# Fitting an antibody to a DUF2164 protein

How can an antibody cover a hydrophobic surface that is dotted with negative charges? On the DUF2164 domain-containing protein from Bacillota, a helical face mixes phenylalanines and small side chains with glutamates, and an acidic loop lies beside it. Burying nonpolar groups is generally favorable, but stripping water from nearby carboxylates has a cost.

Target sequence: MKAIELGNELKQDAIGSIKRFFQQERDEELSDFQAATILEFILAELAPPIYNQALADAHTLMSKQIEELYGLQKYPRSSLERLKK

Starting antibody Fv: VH: QVQLVQSGAEVKETGESLNISCKVSGNSFTINWISWVRQMPGNGLEWMGRIFPGTSSINYRPSFQGHVTISADKSTSTAYLQWRSLKASDTAMYYCARIDFGFDSSGHFYEALAIWGQGTMVTVSS VL: EIVMTQSPLTLPVTPGAPASISCRSSQSLRGGKSPNSLDWYLQKPGQSPQLLIYLASNRASGVPDRFSGSGSGTDFTLKISRVEAEDVGVYYCMQMLYGPDFGQGTRLEIK

Computed backbone of the complex, before any changes:
């Protein structure tokens, strides 16, 4: 199973969020190095269930779109005459 | 109870490649950072970099960036330190160490090199 | 990158006497109101380093209470109240705040 990877920009945003949390809630100034230590644990252990929930939500949406597609289905005239019976 | 067991001593020539290993016992390999530390003969300790095996995220000390490669194999619980082309100045003892991180009794974040391997001596002749 | 300066570099001590090792960092190791991110390690002859003190003053598991750490900001001290023969080795301070930097080491020797 592939690990969840963040691009560099998103990773820096996540590091910033961790640092803000510690400053605001604990009055503790973490460095980027310390925040990165924590971030990799989050990505390995906490992110997968969040990711899988997002996939489930997307699957549900796509399934609804696919069902609506079948509502556009056309039938030959002879097939429609059989349904009137 | 966790042990870090390193590969055996190496004697090499300048220009050769090398891969040394650090096998971690127990079930925590993917959730702990592994660092590599160099000790040149008669000198102190130098941190080289670290890897988080669960995500393969790596941090290098800038002076080692591009000079060595740190990697991990989750299936064997083994971290690696690799050179493509050895230099005589690479002669040193190399340690792997596991970073333990957490919060102390007052809730303060800490991280420390709590568990060390036995070391791998690498000798590079010109 | 943080320069960690230890003194003395060699410390001969009579058995049973106290010992004191100083470590100075080029930048403060304190993050806000948090404790200082300064660790101490001992490398006994022929052995791997072992953690003694973390966050300036917390003893690692199994470390005797004759070892104590103190200090704040840029100035730190490791003290051994009564040196024993098993304490011989090289002591390193290390900052973990900005990516690890070790001090140059203090070799403790029995006179």
């Amino acid at each position: 199973m592939k690990a969840i990877e963040l691009g560099n920009e998103l990773k820096q945003d996540a590091i910033g969020s961790i640092k803000r949390f510690f400053q605001q809630e604990r009055d503790e100034e973490l460095s980027d190095f310390q925040a990165a230590t924590i971030l990799e644990f989050i990505l390995a252990e906490l992110a997968p269930p969040i990711y899988n929930q997002a996939l489930a939500d997307a699957h549900t949406l796509m399934s609804k779109q696919i069902e609506e597609l079948y509502g556009l289905q056309k039938y030959p005239r002879s097939s429609l005459e059989r349904l009137k019976k | 109870q966790v042990q870090l067991v390193q590969s055996g001593a190496e004697v090499k020539e300048t220009g050769e490649s090398l891969n040394i290993s650090c096998k971690v016992s127990g079930n925590s390999f993917t959730i702990n950072w592994i660092s590599w530390v160099r000790q040149m003969p008669g000198n102190g300790l130098e941190w080289m970099g670290r890897i988080f095996p669960g995500t393969s995220s790596i941090n290098y000390r800038p002076s080692f960036q591009g000079h060595v490669t740190i990697s991990a194999d989750k299936s064997t619980s083994t971290a690696y330190l690799q050179w493509r082309s050895l230099k005589a100045s690479d002669t040193a003892m190399y340690y792997c160490a596991r970073i333990d991180f957490g919060f102390d009794s007052s809730g303060h974040f800490y991280e420390a090199l709590a568990i060390w391997g036995q070391g791998t001596m690498v000798t590079v002749s010109s | 990158e943080i320069v960690m300066t230890q003194s003395p570099l060699t410390l001969p001590v009579t058995p049973g006497a106290p010992a004191s090792i100083s470590c100075r960092s080029s930048q403060s190791l304190r993050g806000g109101k948090s404790p200082n991110s300064l660790d101490w390690y001992l490398q006994k002859p022929g052995q791997s380093p072992q953690l003694l003190i973390y966050l300036a003053s917390n003893r690692a598991s199994g470390v005797p209470d004759r070892f104590s750490g103190s200090g704040s900001g840029t100035d730190f001290t490791l003290k051994i109240s009564r040196v024993e023969a098993e304490d011989v080795g090289v002591y390193y301070c290390m900052q973990m705040l900005y990516g690890p930097d070790f001090g140059q080491g203090t070799r403790l020797e029995i006179k």

All structures and binding outcomes here come from computation; none has been measured. H: and L: mark the antibody's heavy and light chains, and residues without a prefix belong to the target. Numbering runs sequentially along each chain and follows no antibody scheme. Each variant is compared with the parent sequence, the best design up to that point.

## H:Phe52Leu

Problem: How does H:Phe52Leu stack up against the parent sequence on binding?

Solution: It is predicted to fall far behind, and is dropped. In CDR-H2, H:Phe52 rests against Glu40, Phe41 and Ala44. With leucine, no reliable bound structure emerges. Both side chains are hydrophobic, so the ring's broad, flat shape is probably what matters.

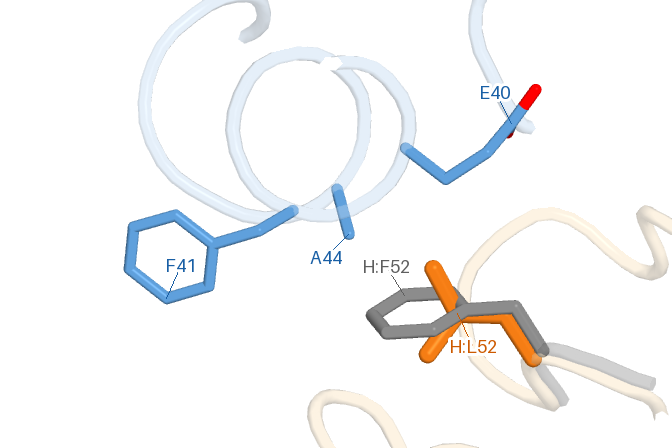
H:Phe52Leu, with the old side chain gray, the new one orange, and target residues Glu40, Phe41 and Ala44 blue. Here and below, any dashes link polar atoms that lie close in one sampled model; only those that persist from model to model count as bonds in the text.

## H:His108Lys

Problem: Does H:His108Lys damage binding to the target?

Solution: No, predicted binding is stable, and the parent sequence stays. At this CDR-H3 position, histidine and lysine alike only graze Arg26 and Glu28, so the added charge finds no firm partner. Nearby, CDR-L1 trades two hydrogen bonds to the acidic loop for two others.

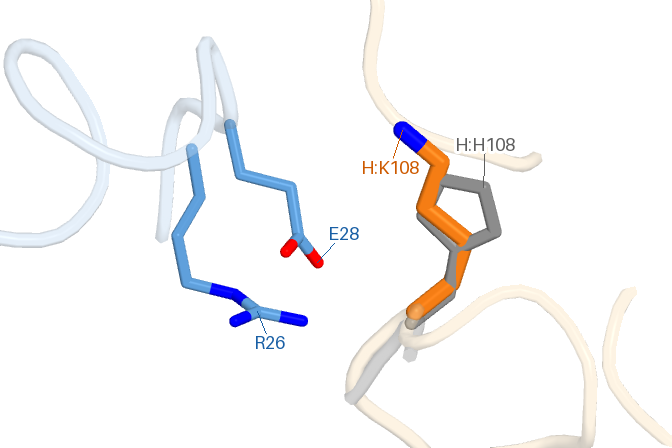
H:His108Lys beside Arg26 and Glu28.

## H:Phe101Gln + H:Phe109Leu

Problem: Would one anticipate weaker binding from H:Phe101Gln + H:Phe109Leu than from the parent sequence?

Solution: Yes, weaker binding is predicted, and neither mutation is kept. Within CDR-H3, H:Phe101 covers Thr37 and Phe41, while H:Phe109 lies against Leu30, Gln34, Thr37 and Ile38 and hydrogen-bonds to Glu28 through its backbone. The variant cannot be placed on the target with confidence. Losing two rings plausibly removes much nonpolar packing, but the blame cannot be divided between them.

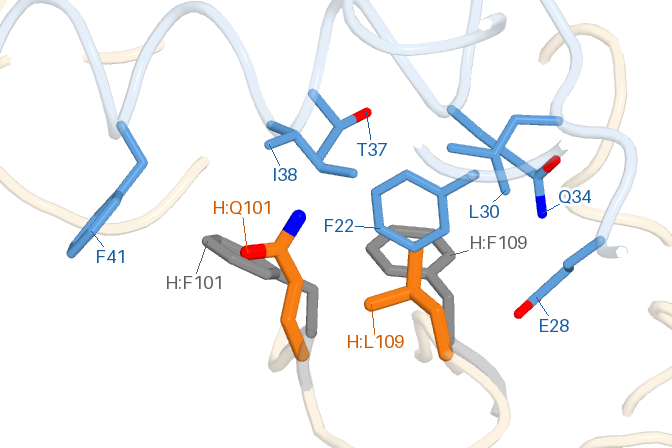
H:Phe101Gln + H:Phe109Leu with Phe22, Glu28, Leu30, Gln34, Thr37, Ile38 and Phe41.

## L:Ser37Tyr + L:Leu97Val

Problem: Would L:Ser37Tyr + L:Leu97Val tighten or loosen the grip on the target?

Solution: It is predicted to tighten it, and both mutations enter the parent sequence. In CDR-L1, L:Ser37 scarcely reaches Gln34, whereas tyrosine packs against Gln34 and Glu28 and hydrogen-bonds to the latter. In CDR-L3, L:Val97 keeps leucine's backbone hydrogen bond to Ser31 but gives up its packing on Ser31 and Gln34.

Elsewhere, L:Pro35 settles against Glu28, H:Glu111 leaves Phe33, and L:Lys33 loses a backbone hydrogen bond with Asp27. Tyrosine's longer reach to the acidic loop is an attractive explanation, but neither mutation is tested alone.

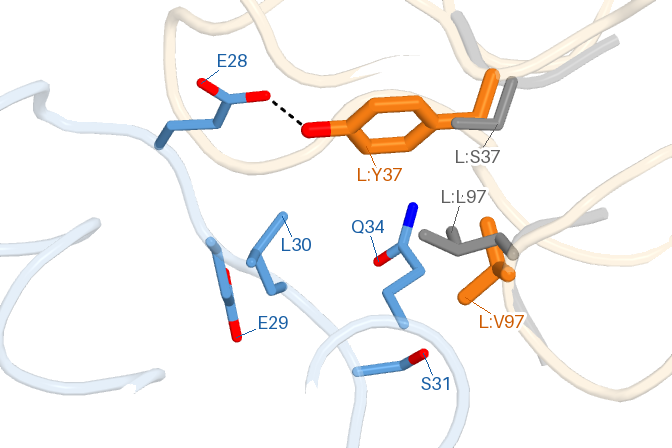
L:Ser37Tyr + L:Leu97Val with Glu28, Glu29, Leu30, Ser31 and Gln34.

## H:Ile31Pro

Problem: Relative to the parent sequence, would H:Ile31Pro raise or lower binding?

Solution: Neither; binding is expected to stay about level, and isoleucine remains. H:Ile31 in CDR-H1 touches Phe41 and Glu45, while proline touches only Glu45. The lost contact seems dispensable, perhaps because other binder residues also cover Phe41.

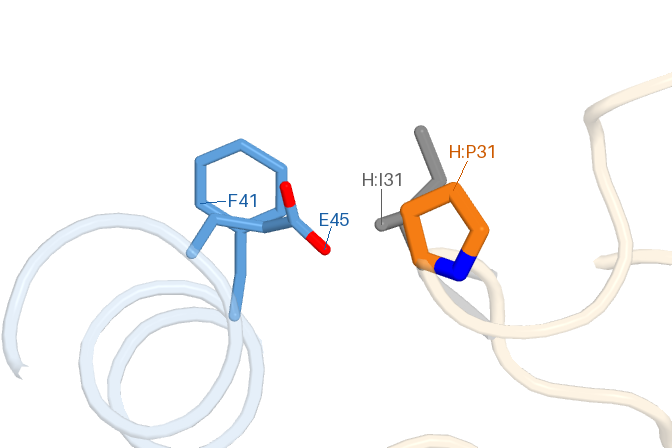
H:Ile31Pro beside Phe41 and Glu45.

## H:Thr55Met

Problem: How does H:Thr55Met compare with the parent sequence on binding?

Solution: It is predicted to be roughly level, and is not adopted. H:Thr55 in CDR-H2 sits against Ala3, Leu43 and Ala44 and hydrogen-bonds to Glu40. Methionine loses that bond but packs against all four residues, which may compensate.

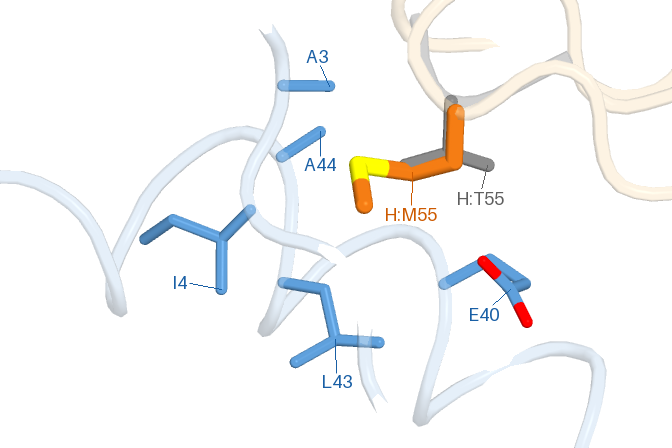
H:Thr55Met among Ala3, Ile4, Glu40, Leu43 and Ala44.

## H:Thr55Asp

Problem: Does H:Thr55Asp damage binding to the target?

Solution: Yes, predicted binding suffers badly, so threonine stays. The parent's contacts with Ala3, Glu40, Leu43 and Ala44 give way to a complex too uncertain to interpret. Aspartate would put a negative charge beside Glu40 and among nonpolar groups. Repulsion and the cost of burying charge could explain why it fails where neutral methionine is tolerated.

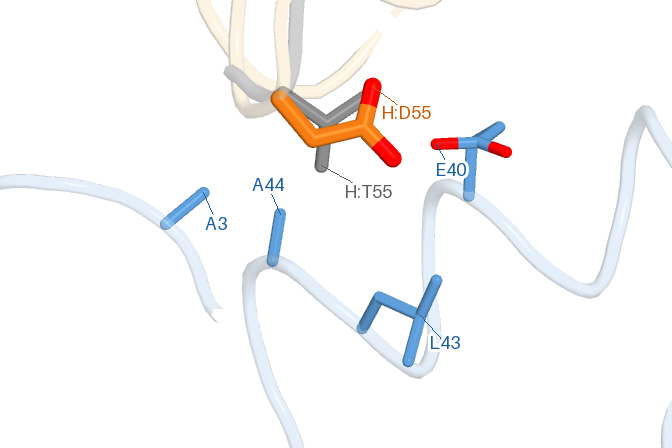
H:Thr55Asp laid onto the parent's pose, with Ala3, Glu40, Leu43 and Ala44.

## L:Lys33Leu

Problem: Would one anticipate L:Lys33Leu binding less well than the parent sequence?

Solution: No, comparable binding is expected, and lysine is retained. Both side chains lean on Asp27 from CDR-L1. Lysine forms a salt bridge there in the starting model but not in the current parent's, suggesting that its charge contributes little.

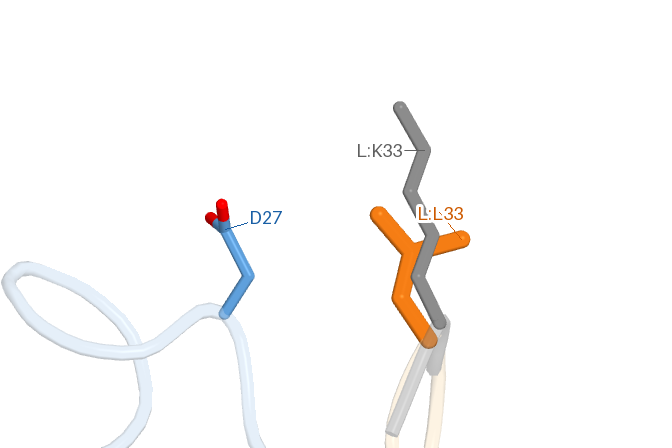
L:Lys33Leu next to Asp27.

## L:Tyr98Phe

Problem: Would L:Tyr98Phe tighten or loosen the grip on the target?

Solution: Neither, according to the prediction, so the parent sequence stands. L:Tyr98 in CDR-L3 only brushes Ser31, and phenylalanine makes no lasting target contact. The hydroxyl appears to do little for the interface.

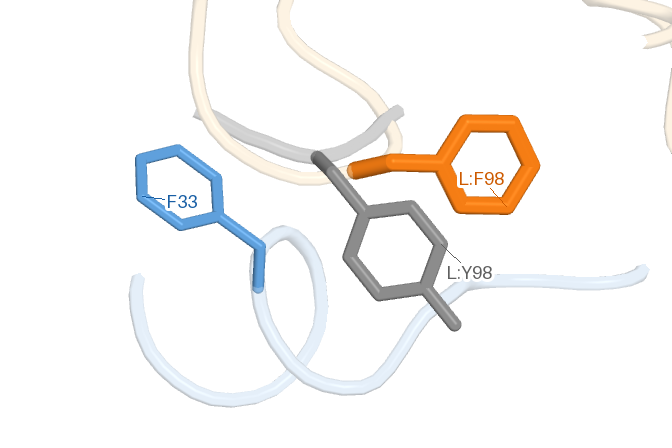
L:Tyr98Phe shown with Phe33.

## H:Phe101Lys

Problem: Relative to the parent sequence, would H:Phe101Lys raise or lower binding?

Solution: It is expected to lower it, and is set aside. Phenylalanine covers Thr37 and Phe41, while lysine finds no stable partner. Glu28 also loses its hydrogen bonds with H:Phe109 and L:Tyr37 and its contact with L:Pro35. A flexible, charged chain seems a poor substitute for a ring that may also steady neighboring loops.

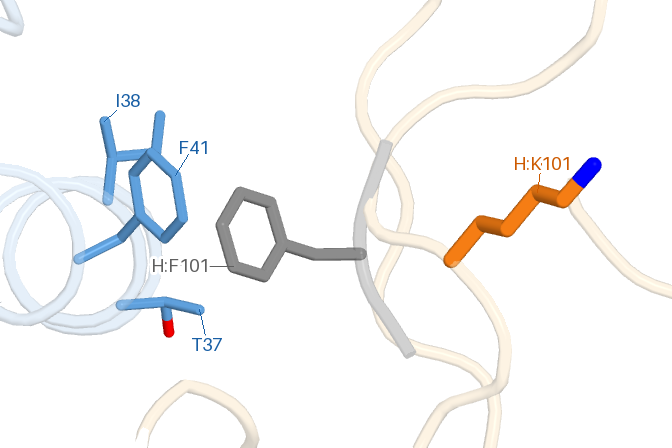
H:Phe101Lys facing Thr37, Ile38 and Phe41.

## H:Phe101Lys + H:Glu111Val

Problem: How does H:Phe101Lys + H:Glu111Val stack up against the parent sequence?

Solution: It falls behind in predicted binding, and both mutations are discarded. Lysine hardly reaches Phe41. Also in CDR-H3, valine only skims Thr37, where H:Glu111 both packs and hydrogen-bonds. Hydrogen bonds from H:Arg50 to the Phe33 backbone and from H:Ser57 to Glu40 disappear, as does H:Phe109's contact with Leu30. Valine does not rescue the lysine variant, and its own effect remains unresolved.

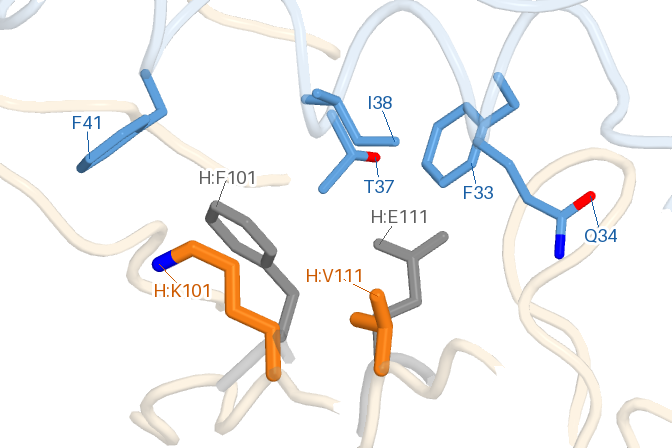
H:Phe101Lys + H:Glu111Val with Phe33, Gln34, Thr37, Ile38 and Phe41.

## H:Ser57Thr

Problem: Does H:Ser57Thr damage binding to the target?

Solution: No, computed binding holds steady, and the parent sequence is unchanged. At this CDR-H2 position, both residues carry a hydroxyl, touch Glu40 and hydrogen-bond to it. H:Phe101 gains a contact with Ile38, without evident benefit.

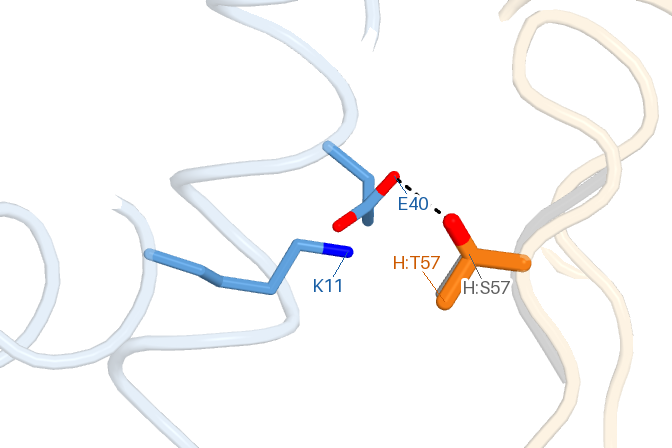
H:Ser57Thr near Lys11 and Glu40.

## H:Trp33Tyr + H:Gly54Trp

Problem: Would one anticipate weaker binding from H:Trp33Tyr + H:Gly54Trp than from the parent sequence?

Solution: No, comparable binding is predicted, and the pair is not carried forward. In CDR-H1, tyrosine preserves H:Trp33's packing on Thr37 and Glu40 but loses its hydrogen bond to the Thr37 backbone. In CDR-H2, H:Trp54 spreads over Met1, Ala3 and Ala44, where glycine makes almost no contact.

The neighbors adjust: H:Phe52 leaves Phe41, H:Thr55 trades packing on Leu43 and Ala44 for Glu40, H:Ser57 hydrogen-bonds to Lys11, and H:Asn59 meets Phe33. Gains and losses may simply cancel.

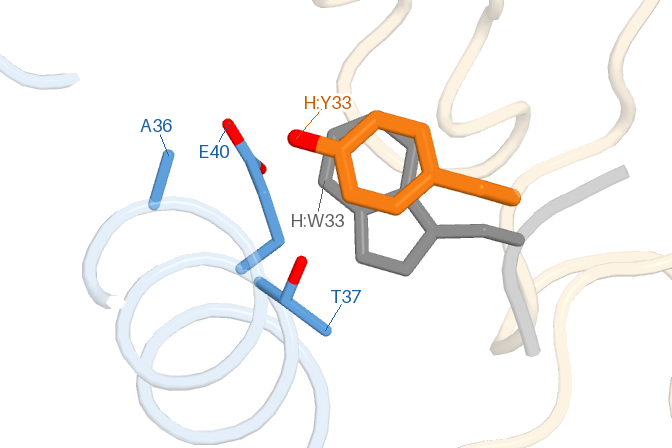
H:Trp33Tyr with Ala36, Thr37 and Glu40.

## H:Phe52Leu + L:Gly99Ala

Problem: Would H:Phe52Leu + L:Gly99Ala tighten or loosen the grip on the target?

Solution: It is predicted to loosen it greatly, and is rejected. In the parent, H:Phe52 lies on the helix around Glu40, and L:Gly99 in CDR-L3 just grazes Phe33. The variant yields no trustworthy bound arrangement. H:Phe52Leu alone causes a large predicted loss in the starting design, so it is the likely cause here.

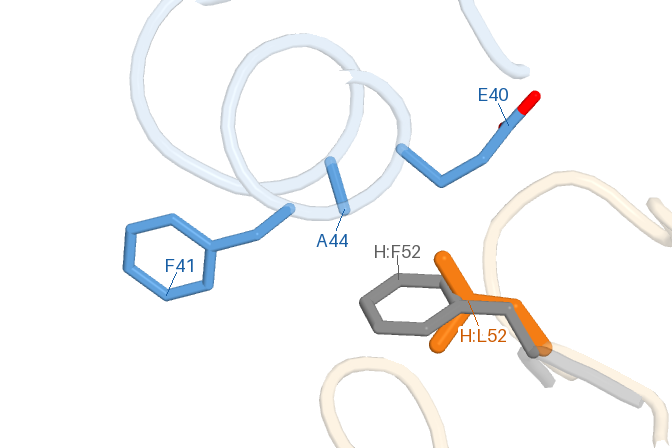
H:Phe52Leu against Glu40, Phe41 and Ala44.

## H:Ser57Ala

Problem: Relative to the parent sequence, would H:Ser57Ala raise or lower binding?

Solution: It is expected to raise it, and joins the parent sequence. Alanine still packs against Glu40 but gives up the hydrogen bond, while H:Asn59 gains contact with Phe33. These contacts do not fully explain the gain. Perhaps the bond made by serine or threonine fails to repay the cost of removing water from the hydroxyl.

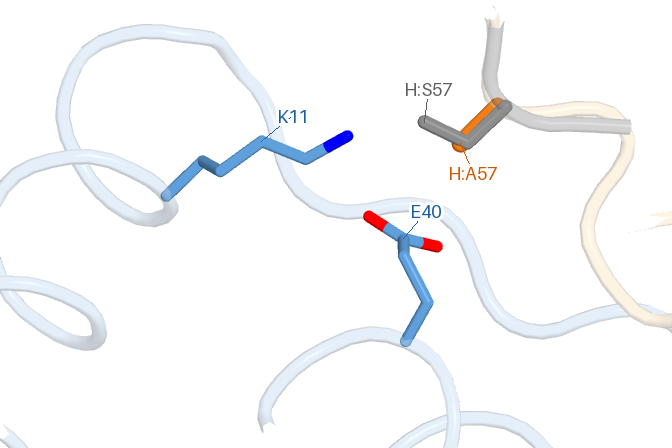
H:Ser57Ala near Lys11 and Glu40.

## H:Phe101Trp

Problem: How does H:Phe101Trp stack up against the parent sequence on binding?

Solution: It is predicted to come out ahead, and is kept. Tryptophan covers Thr37 and Phe41, as phenylalanine does. Meanwhile, H:Trp33 gains contact with Ala36, and H:Glu111 stops packing on Thr37. The larger ring probably buries this patch more fully, an inference consistent with the poorer lysine and glutamine variants.

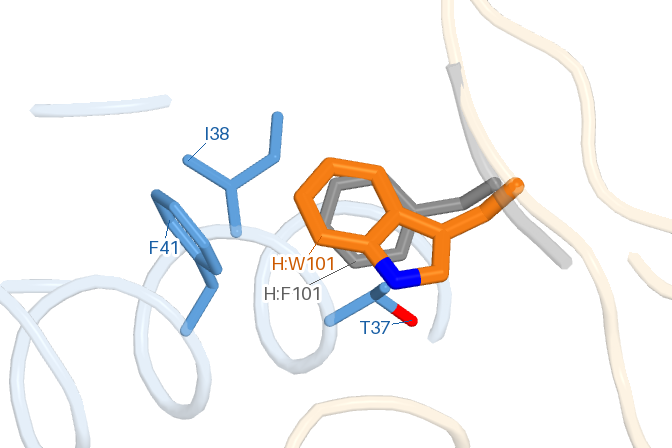
H:Phe101Trp facing Thr37, Ile38 and Phe41.

## L:Ser37Tyr + L:Leu97Val + H:Ser57Ala + H:Phe101Trp

The best design overall combines these four mutations. It is predicted to bind far better than the starting antibody, with moderate confidence in the modelled interface.

Final sequence: VH: QVQLVQSGAEVKETGESLNISCKVSGNSFTINWISWVRQMPGNGLEWMGRIFPGTSAINYRPSFQGHVTISADKSTSTAYLQWRSLKASDTAMYYCARIDWGFDSSGHFYEALAIWGQGTMVTVSS VL: EIVMTQSPLTLPVTPGAPASISCRSSQSLRGGKSPNYLDWYLQKPGQSPQLLIYLASNRASGVPDRFSGSGSGTDFTLKISRVEAEDVGVYYCMQMVYGPDFGQGTRLEIK

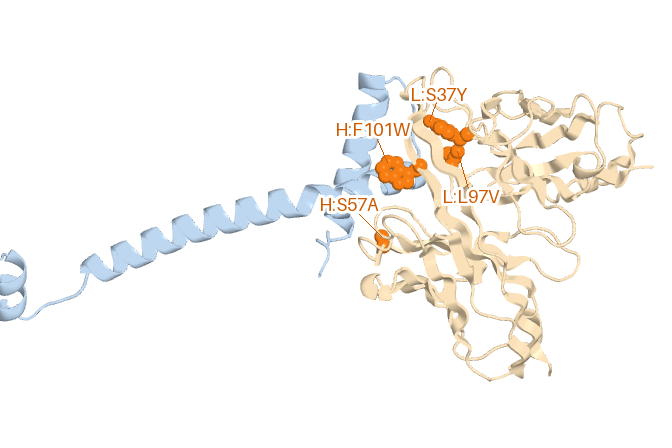
The whole final complex, with the target pale blue, the antibody pale orange, and side chains that differ from the start as orange spheres.

## What this target wants from a binder

The predictions favor aromatic side chains over the helical face around Thr37 and Phe41. The clearest cases are H:Phe52, which leucine cannot replace, and H:Trp101, which improves on phenylalanine. H:Trp33 and H:Phe109 extend this cover, although neither is varied alone. H:Trp47, H:Arg50 and L:Pro100 surround Phe33 in the model and remain untested.

At the acidic loop, the predictions favor L:Tyr37, which hydrogen-bonds to Glu28, together with the compact L:Val97. Beside Glu40 they favor uncharged residues: a small, nonpolar H:Ala57, and either H:Thr55 or H:Met55. The mutations tried at H:Ile31, H:His108, L:Lys33 and L:Tyr98 make little difference.

For the best predicted binding, avoid removing the central rings, placing lysine over Phe41, or setting an acid against Glu40. Do not assume, either, that every modelled hydrogen bond is worth keeping.